How does a protein grip a surface where an exposed tryptophan and a few greasy neighbours lie among charged and polar side chains? That is the problem posed by this site on thioredoxin H5 from Arabidopsis thaliana. The binder is a nanobody, numbered sequentially along its chain rather than by an antibody scheme. Every structure and every change in binding here is computed, not measured.

Target: AGEGEVIACHTLEVWNEKVKDANESKKLIVIDFTASWCPPCRFIAPVFAEMAKKFTNVVFFKIDVDELQAVAQEFKVEAMPTFVFMKEGNIIDRVVGAAKDEINEKLMKHGGLVASA

Starting nanobody: EVQLLESGGGLVQPGGSLRLSCAASGFTLIDYVMSWVRQAPGKGPEWVSGILHGTGITYYARSVKGRFTISRDNSKNTLYLQMNSLRAEDTAVYYCARYDLPEGGDPDEGPLLYRGQGTLVTVSS

The predicted pose of the binder on its target:
Amino acid sequence: AGEGEVIACHTLEVWNEKVKDANESKKLIVIDFTASWCPPCRFIAPVFAEMAKKFTNVVFFKIDVDELQAVAQEFKVEAMPTFVFMKEGNIIDRVVGAAKDEINEKLMKHGGLVASA
Amino acid sequence: EVQLLESGGGLVQPGGSLRLSCAASGFTLIDYVMSWVRQAPGKGPEWVSGILHGTGITYYARSVKGRFTISRDNSKNTLYLQMNSLRAEDTAVYYCARYDLPEGGDPDEGPLLYRGQGTLVTVSS
Repeated sequence: AGEGEVIACHTLEVWNEKVKDANESKKLIVIDFTASWCPPCRFIAPVFAEMAKKFTNVVFFKIDVDELQAVAQEFKVEAMPTFVFMKEGNIIDRVVGAAKDEINEKLMKHGGLVASA
Repeated sequence: EVQLLESGGGLVQPGGSLRLSCAASGFTLIDYVMSWVRQAPGKGPEWVSGILHGTGITYYARSVKGRFTISRDNSKNTLYLQMNSLRAEDTAVYYCARYDLPEGGDPDEGPLLYRGQGTLVTVSS
């Protein structure tokens, strides 16, 4: 996946590889736990993609809870959508619901300045 | 033919409880992601909760988490929504919905979602 894009992980193997690399990079990670049958998840998805273009120093993932049920359970996702903020293997924050302003606030808080270019 | 029949709605005071039922026919509930969707007067539809096919893992909207519980009875092919600690903002028509996984359909129509006629829940003092 190119820089400034949301990385969709469809298998456990890809997820484990990509999250390991992202944690080793020490960048902020934000994970969109989503589902195609969840309308608020669909409505926030393009907003999340635009955020990925703005916060290029942050690694953006999305995980479909139907495809990777064990990963969603590991992160204790019980409400949809849920956005988990992680750095160096530690969960440091989360946003529950399609809350655009809260997501942006957490990105600025934990990810620092927006790099456009 | 796919049919979904919601029932169990009514008038309840704030803090009260109701249990909604959705009788399904024409398909087997366990094979599909099932959800509850509600629509308050003058507002668009709001997804409330879902239960995954097979495993039955459940998920909730932020607004209802901790108060509502989705469940199913596969022997009766019936979906339930237990609603506790009801609030005025929970007033809505509640619909049971079946989500069809995307495959082979018209990409411009989006995901298919079958729903019933709904059951009215009014939370009022």

Each variant is made from the best design so far and compared with it.

Q: The binder's Tyr99, in the CDR3 loop, rests against the target's Trp37. What follows from mutating Tyr99 to Thr?

A: The modelled interface deteriorates. No reliable pose emerges, but threonine is probably too short to replace the ring's contact with the tryptophan.

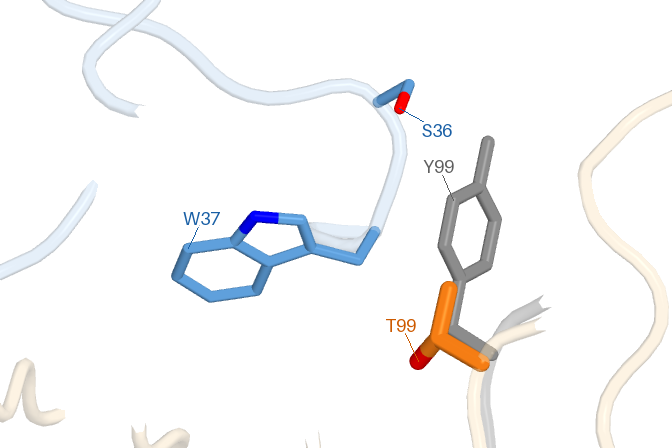
Tyr99 to Thr, with the old side chain gray, the new one orange, and target residues Ser36 and Trp37 blue. These views use one predicted model apiece and draw its polar contacts as dashes; some don't hold up in repeat predictions, and the text doesn't count them.

Q: Val33, in CDR1, also touches the target's Trp37. How does Val33 to Trp fare?

A: It is predicted to diminish binding severely. The new contacts are uncertain; a double ring may simply not fit where valine sits.

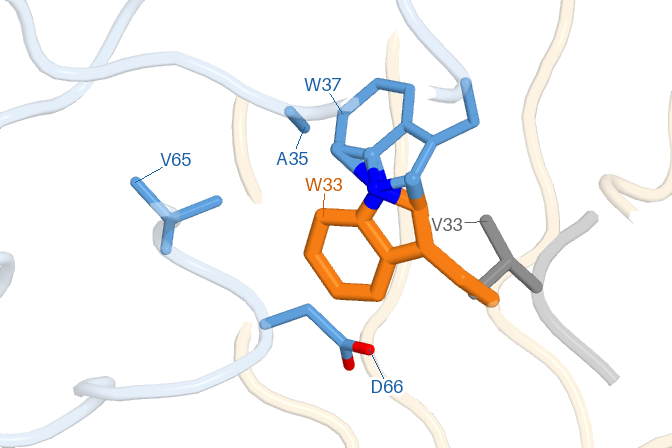
Val33 to Trp, near target residues Ala35, Trp37, Val65 and Asp66.

Q: What about Tyr99 to Ile, which exchanges the ring beside the target's Trp37 for a branched hydrocarbon?

A: Predicted binding diminishes, and the pose is unresolved. Being hydrophobic is apparently not enough here, and a flat shape may matter.

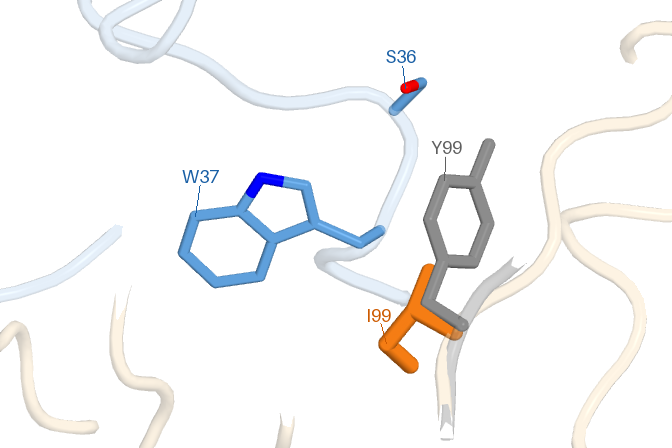
Tyr99 to Ile, laid onto the earlier pose beside target Ser36 and Trp37.

Q: Leu52, in CDR2, lies against the target's Trp37, Asp66 and Gln69. What does Leu52 to Ser do?

A: The modelled interface deteriorates. There is no dependable structure to inspect, though small, polar serine would plausibly leave part of the tryptophan uncovered.

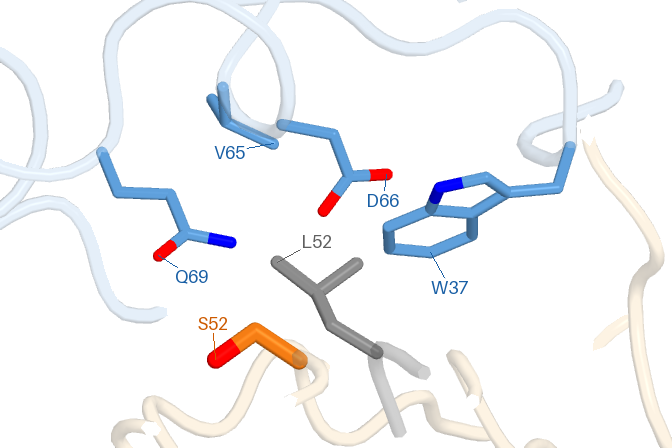
Leu52 to Ser, among target residues Trp37, Val65, Asp66 and Gln69.

Q: Also in CDR2, Thr55 hydrogen-bonds to the target's Gln69, while Tyr59 nestles among its Trp37, Val65, Val77, Glu78 and Met80. What if we combine Thr55 to Asn with Tyr59 to Leu?

A: The pair is predicted to diminish binding and yields no trustworthy pose. Losing so well-surrounded a ring could be costly, but the two effects cannot be separated.

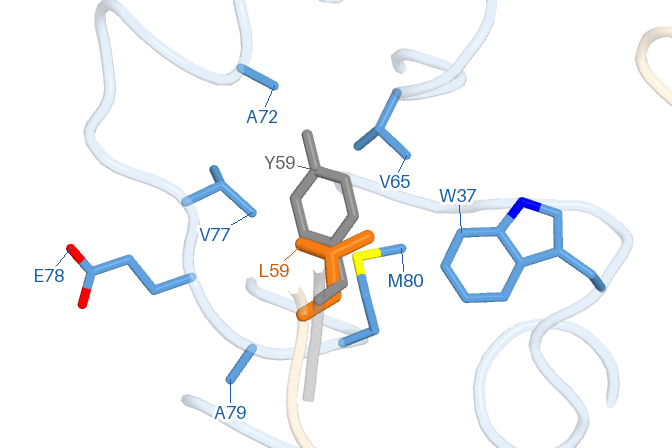
Tyr59 to Leu, with target residues including Trp37, Val65, Val77 and Met80.

Q: Tyr99 to Arg puts a positive charge where the ring meets the target's Trp37. What do you expect?

A: The modelled interface deteriorates sharply, leaving the binder's placement in doubt. A likely cost is taking water away from a charged group without giving it a partner.

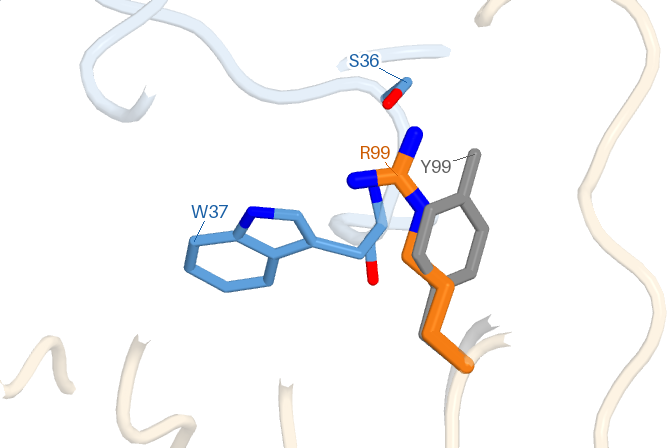
Tyr99 to Arg, laid onto the earlier pose beside target Ser36 and Trp37.

Q: His53, in CDR2, only grazes the target's Asp66. What comes of His53 to Tyr?

A: Binding is predicted to diminish. With the geometry unsettled, we can only suggest that tyrosine adds bulk without complementing the aspartate's charge.

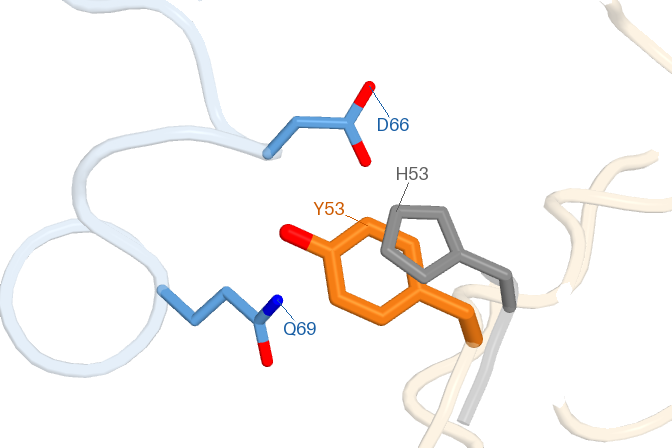
His53 to Tyr, near target Asp66 and Gln69.

Q: Leu52 contacts the target's Trp37, Asp66 and Gln69, and Pro111 in CDR3 brushes its Ser36. How do Leu52 to Lys and Pro111 to Ala fare together?

A: The modelled interface deteriorates, with no clear pose. Lysine may suit the tryptophan less than leucine does, or losing proline may loosen the loop.

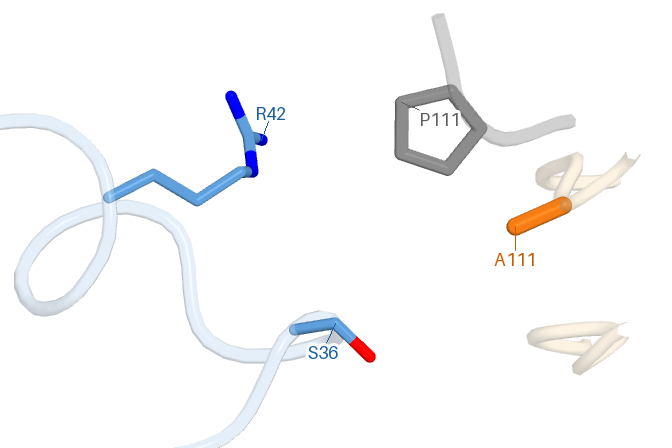
Pro111 to Ala, laid onto the earlier pose near target Ser36 and Arg42.

Q: Take Leu52 to Asn with His53 to Asp. Both old residues border the target's Asp66, and the leucine also meets its Trp37 and Gln69. What happens?

A: Predicted binding diminishes greatly. The contacts cannot be assigned, but lost hydrophobic packing and repulsion between aspartates could both contribute.

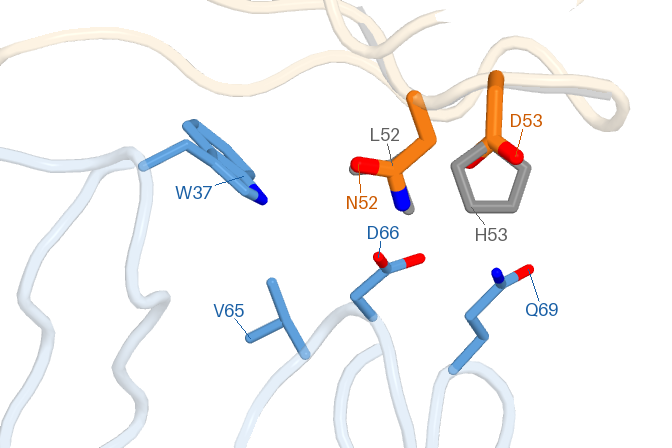
Leu52 to Asn and His53 to Asp, laid onto the earlier pose by target Trp37, Val65, Asp66 and Gln69.

Q: His53 to Arg replaces the ring at the edge of the target's Asp66 with a long, basic side chain. Which way does this go?

A: The modelled interface improves, making this the best design so far. Arg53 forms a salt bridge with Asp66. Reach and positive charge probably explain it, since neither tyrosine nor aspartate can make that pairing.

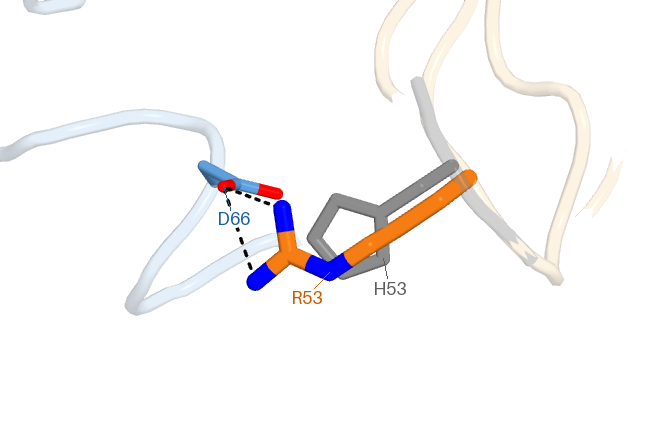
His53 to Arg, beside target Asp66.

Q: With Arg53 in place, the binder's Tyr99 leans on the target's Trp37 and hydrogen-bonds to its backbone, while Gly110 in CDR3 has no lasting contact. What about Tyr99 to His with Gly110 to Glu?

A: The pair is predicted to boost binding, and both are carried forward. His99 keeps a flat ring against Trp37, without the hydrogen bond, and Glu110 lies along the target's Arg42 in a salt bridge. That charge pair may supply the gain, but neither mutation is tested alone.

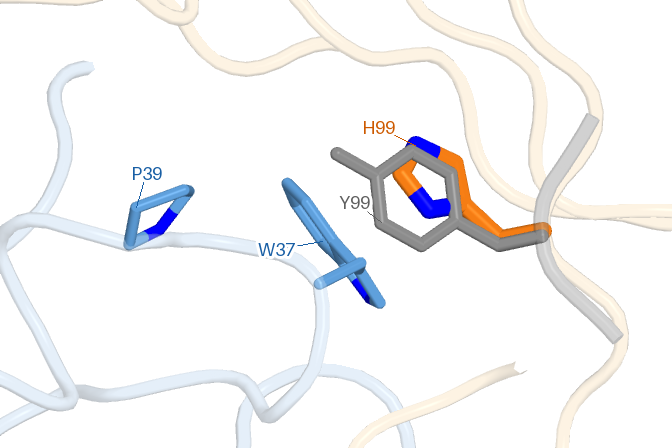
Tyr99 to His, near target Trp37 and Pro39.

Q: Pro107, in CDR3, sits against the target's His10, Asp64 and Glu67. What is the effect of Pro107 to Asp?

A: Predicted binding is essentially unchanged, so proline stays. Asp107 merely skims the target's Ala8, His10, Arg42 and Lys62, and the binder's Glu110 loses its salt bridge. The contacts do not explain why this costs so little.

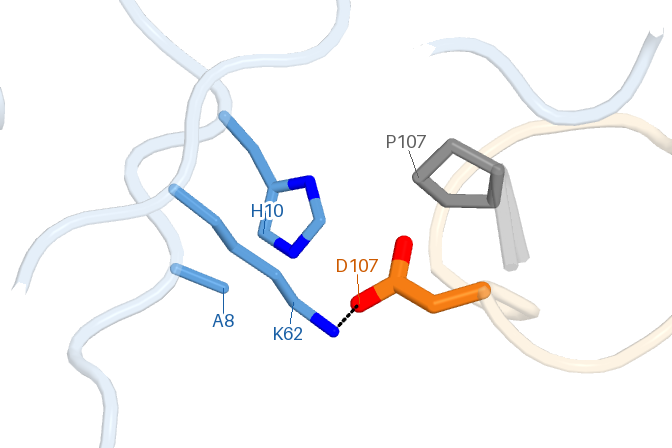
Pro107 to Asp, with the old binder laid onto the new pose near target Ala8, His10 and Lys62.

Q: Leu113, in CDR3, makes no persistent contact with the target. What does Leu113 to Glu do?

A: The modelled interface improves, and the mutation is kept. Glu113 has no steady partner either, but the binder's Leu101 now meets the target's Asp66, and Pro107 reaches the target's Thr34. The effect may be indirect, through how the loop settles.

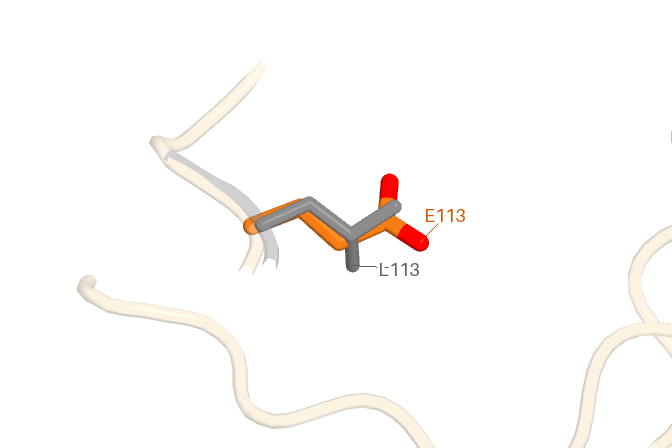
Leu113 to Glu, with no target residue close enough to draw.

Q: The binder's Tyr59 still touches the target's Trp37, Val65, Val77, Glu78 and Met80. What follows from Tyr59 to Ala?

A: It is predicted to diminish binding steeply. The pose shifts, and Ala59 touches the target's Trp37, Cys38 and Met80. The binder's Thr55 and Ile57 let go of the target's Gln69, and framework Trp47 trades the target's Met80 for Pro40. Binder residues Leu52 and Ile57 pick up the target's Val65, apparently too little to make up for the missing ring.

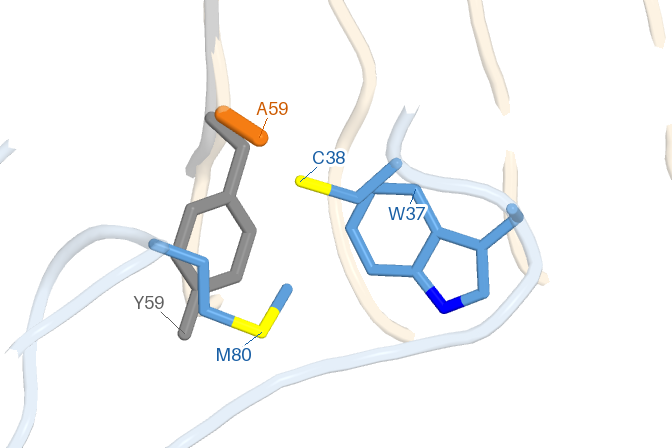
Tyr59 to Ala, with the old binder laid onto the new pose by target Trp37, Cys38 and Met80.

Q: And Tyr59 to Phe, which removes only the hydroxyl from the side chain touching those five target residues?

A: The modelled interface holds about level, and tyrosine is retained. Phe59 keeps the same neighbours, suggesting that the ring does most of the work.

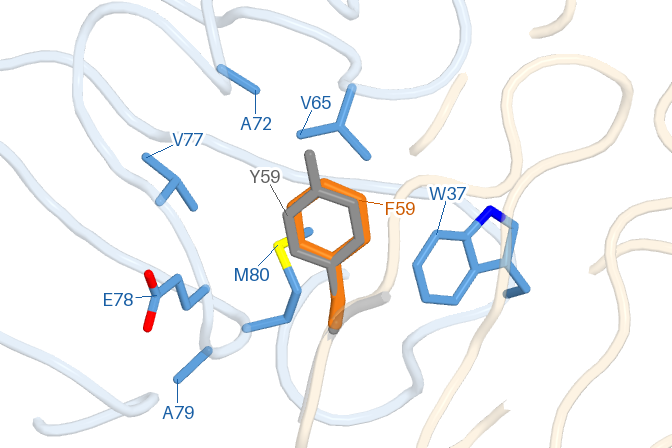
Tyr59 to Phe, with target residues including Trp37, Val65, Val77 and Met80.

Q: In CDR3, Glu109 lightly touches the target's Ser36 and Arg42, and Pro111 now rests on its Ser36 and Trp37. How do Glu109 to Gln and Pro111 to Tyr fare together?

A: The modelled interface deteriorates. Gln109 has no stable contact, while Tyr111 lies against Trp37 and Arg42, hydrogen-bonding to the latter. The binder's Trp47 gains the target's Pro40, but Pro107 and Glu110 stop packing against the target's Thr34 and Arg42, respectively. The tyrosine may displace its loop neighbours, though the lost charge could also matter.

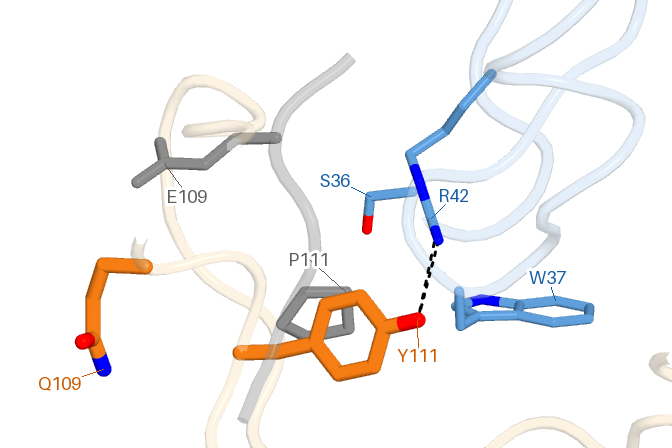
Pro111 to Tyr and Glu109 to Gln, near target Ser36, Trp37 and Arg42.

Q: What happens with Tyr59 to Arg, where the old ring meets the target's Glu78 as well as its Trp37, Val65, Val77 and Met80?

A: Binding is predicted to diminish greatly. The binder adopts a different pose, with Arg59 against Trp37 and salt-bridged to the target's Asp66. This largely hydrophobic patch probably accommodates a charge poorly.

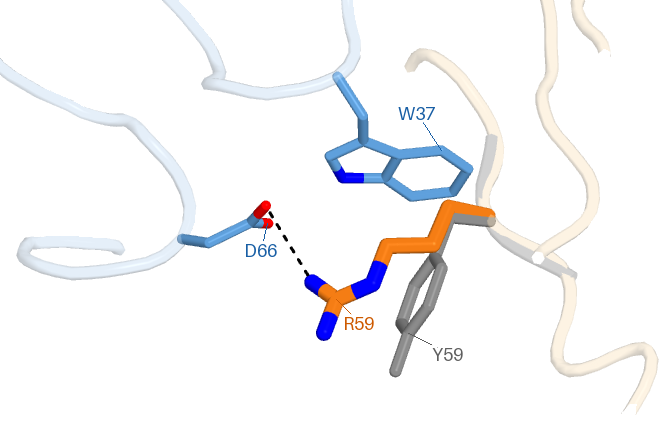
Tyr59 to Arg, with the old binder laid onto the new pose by target Trp37 and Asp66.

The best design overall carries His53 to Arg, Tyr99 to His, Gly110 to Glu and Leu113 to Glu. It is predicted to bind far better than the start, with moderate confidence in its modelled interface.

Final nanobody: EVQLLESGGGLVQPGGSLRLSCAASGFTLIDYVMSWVRQAPGKGPEWVSGILRGTGITYYARSVKGRFTISRDNSKNTLYLQMNSLRAEDTAVYYCARHDLPEGGDPDEEPLEYRGQGTLVTVSS

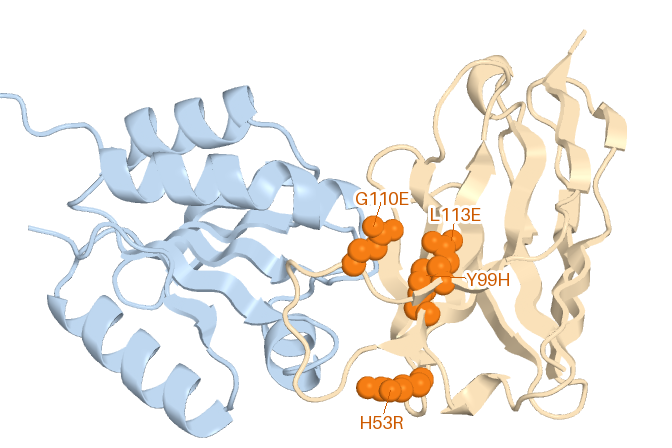
The final complex, with the target pale blue, the binder pale orange and the mutated side chains as orange spheres.

What, then, does this target want? The predictions favor a close-fitting surround for its Trp37, including the binder's Val33, Trp47 and Leu52, a flat ring at position 99, and tyrosine or phenylalanine at 59. The modelled framework also contributes: Tyr60 makes backbone hydrogen bonds with the target's Glu78 and Met80, while Arg62 and Lys65 pair with the target's Glu102 and Glu78.

Around that core, the predictions favor complementary charges, with binder Arg53 facing target Asp66 and, less certainly, binder Glu110 facing target Arg42. Glutamate at binder position 113 seems to help indirectly. They argue against great bulk at 33, small or polar replacements at 52, and exchanging the rings at 59 and 99 for small side chains or arginine.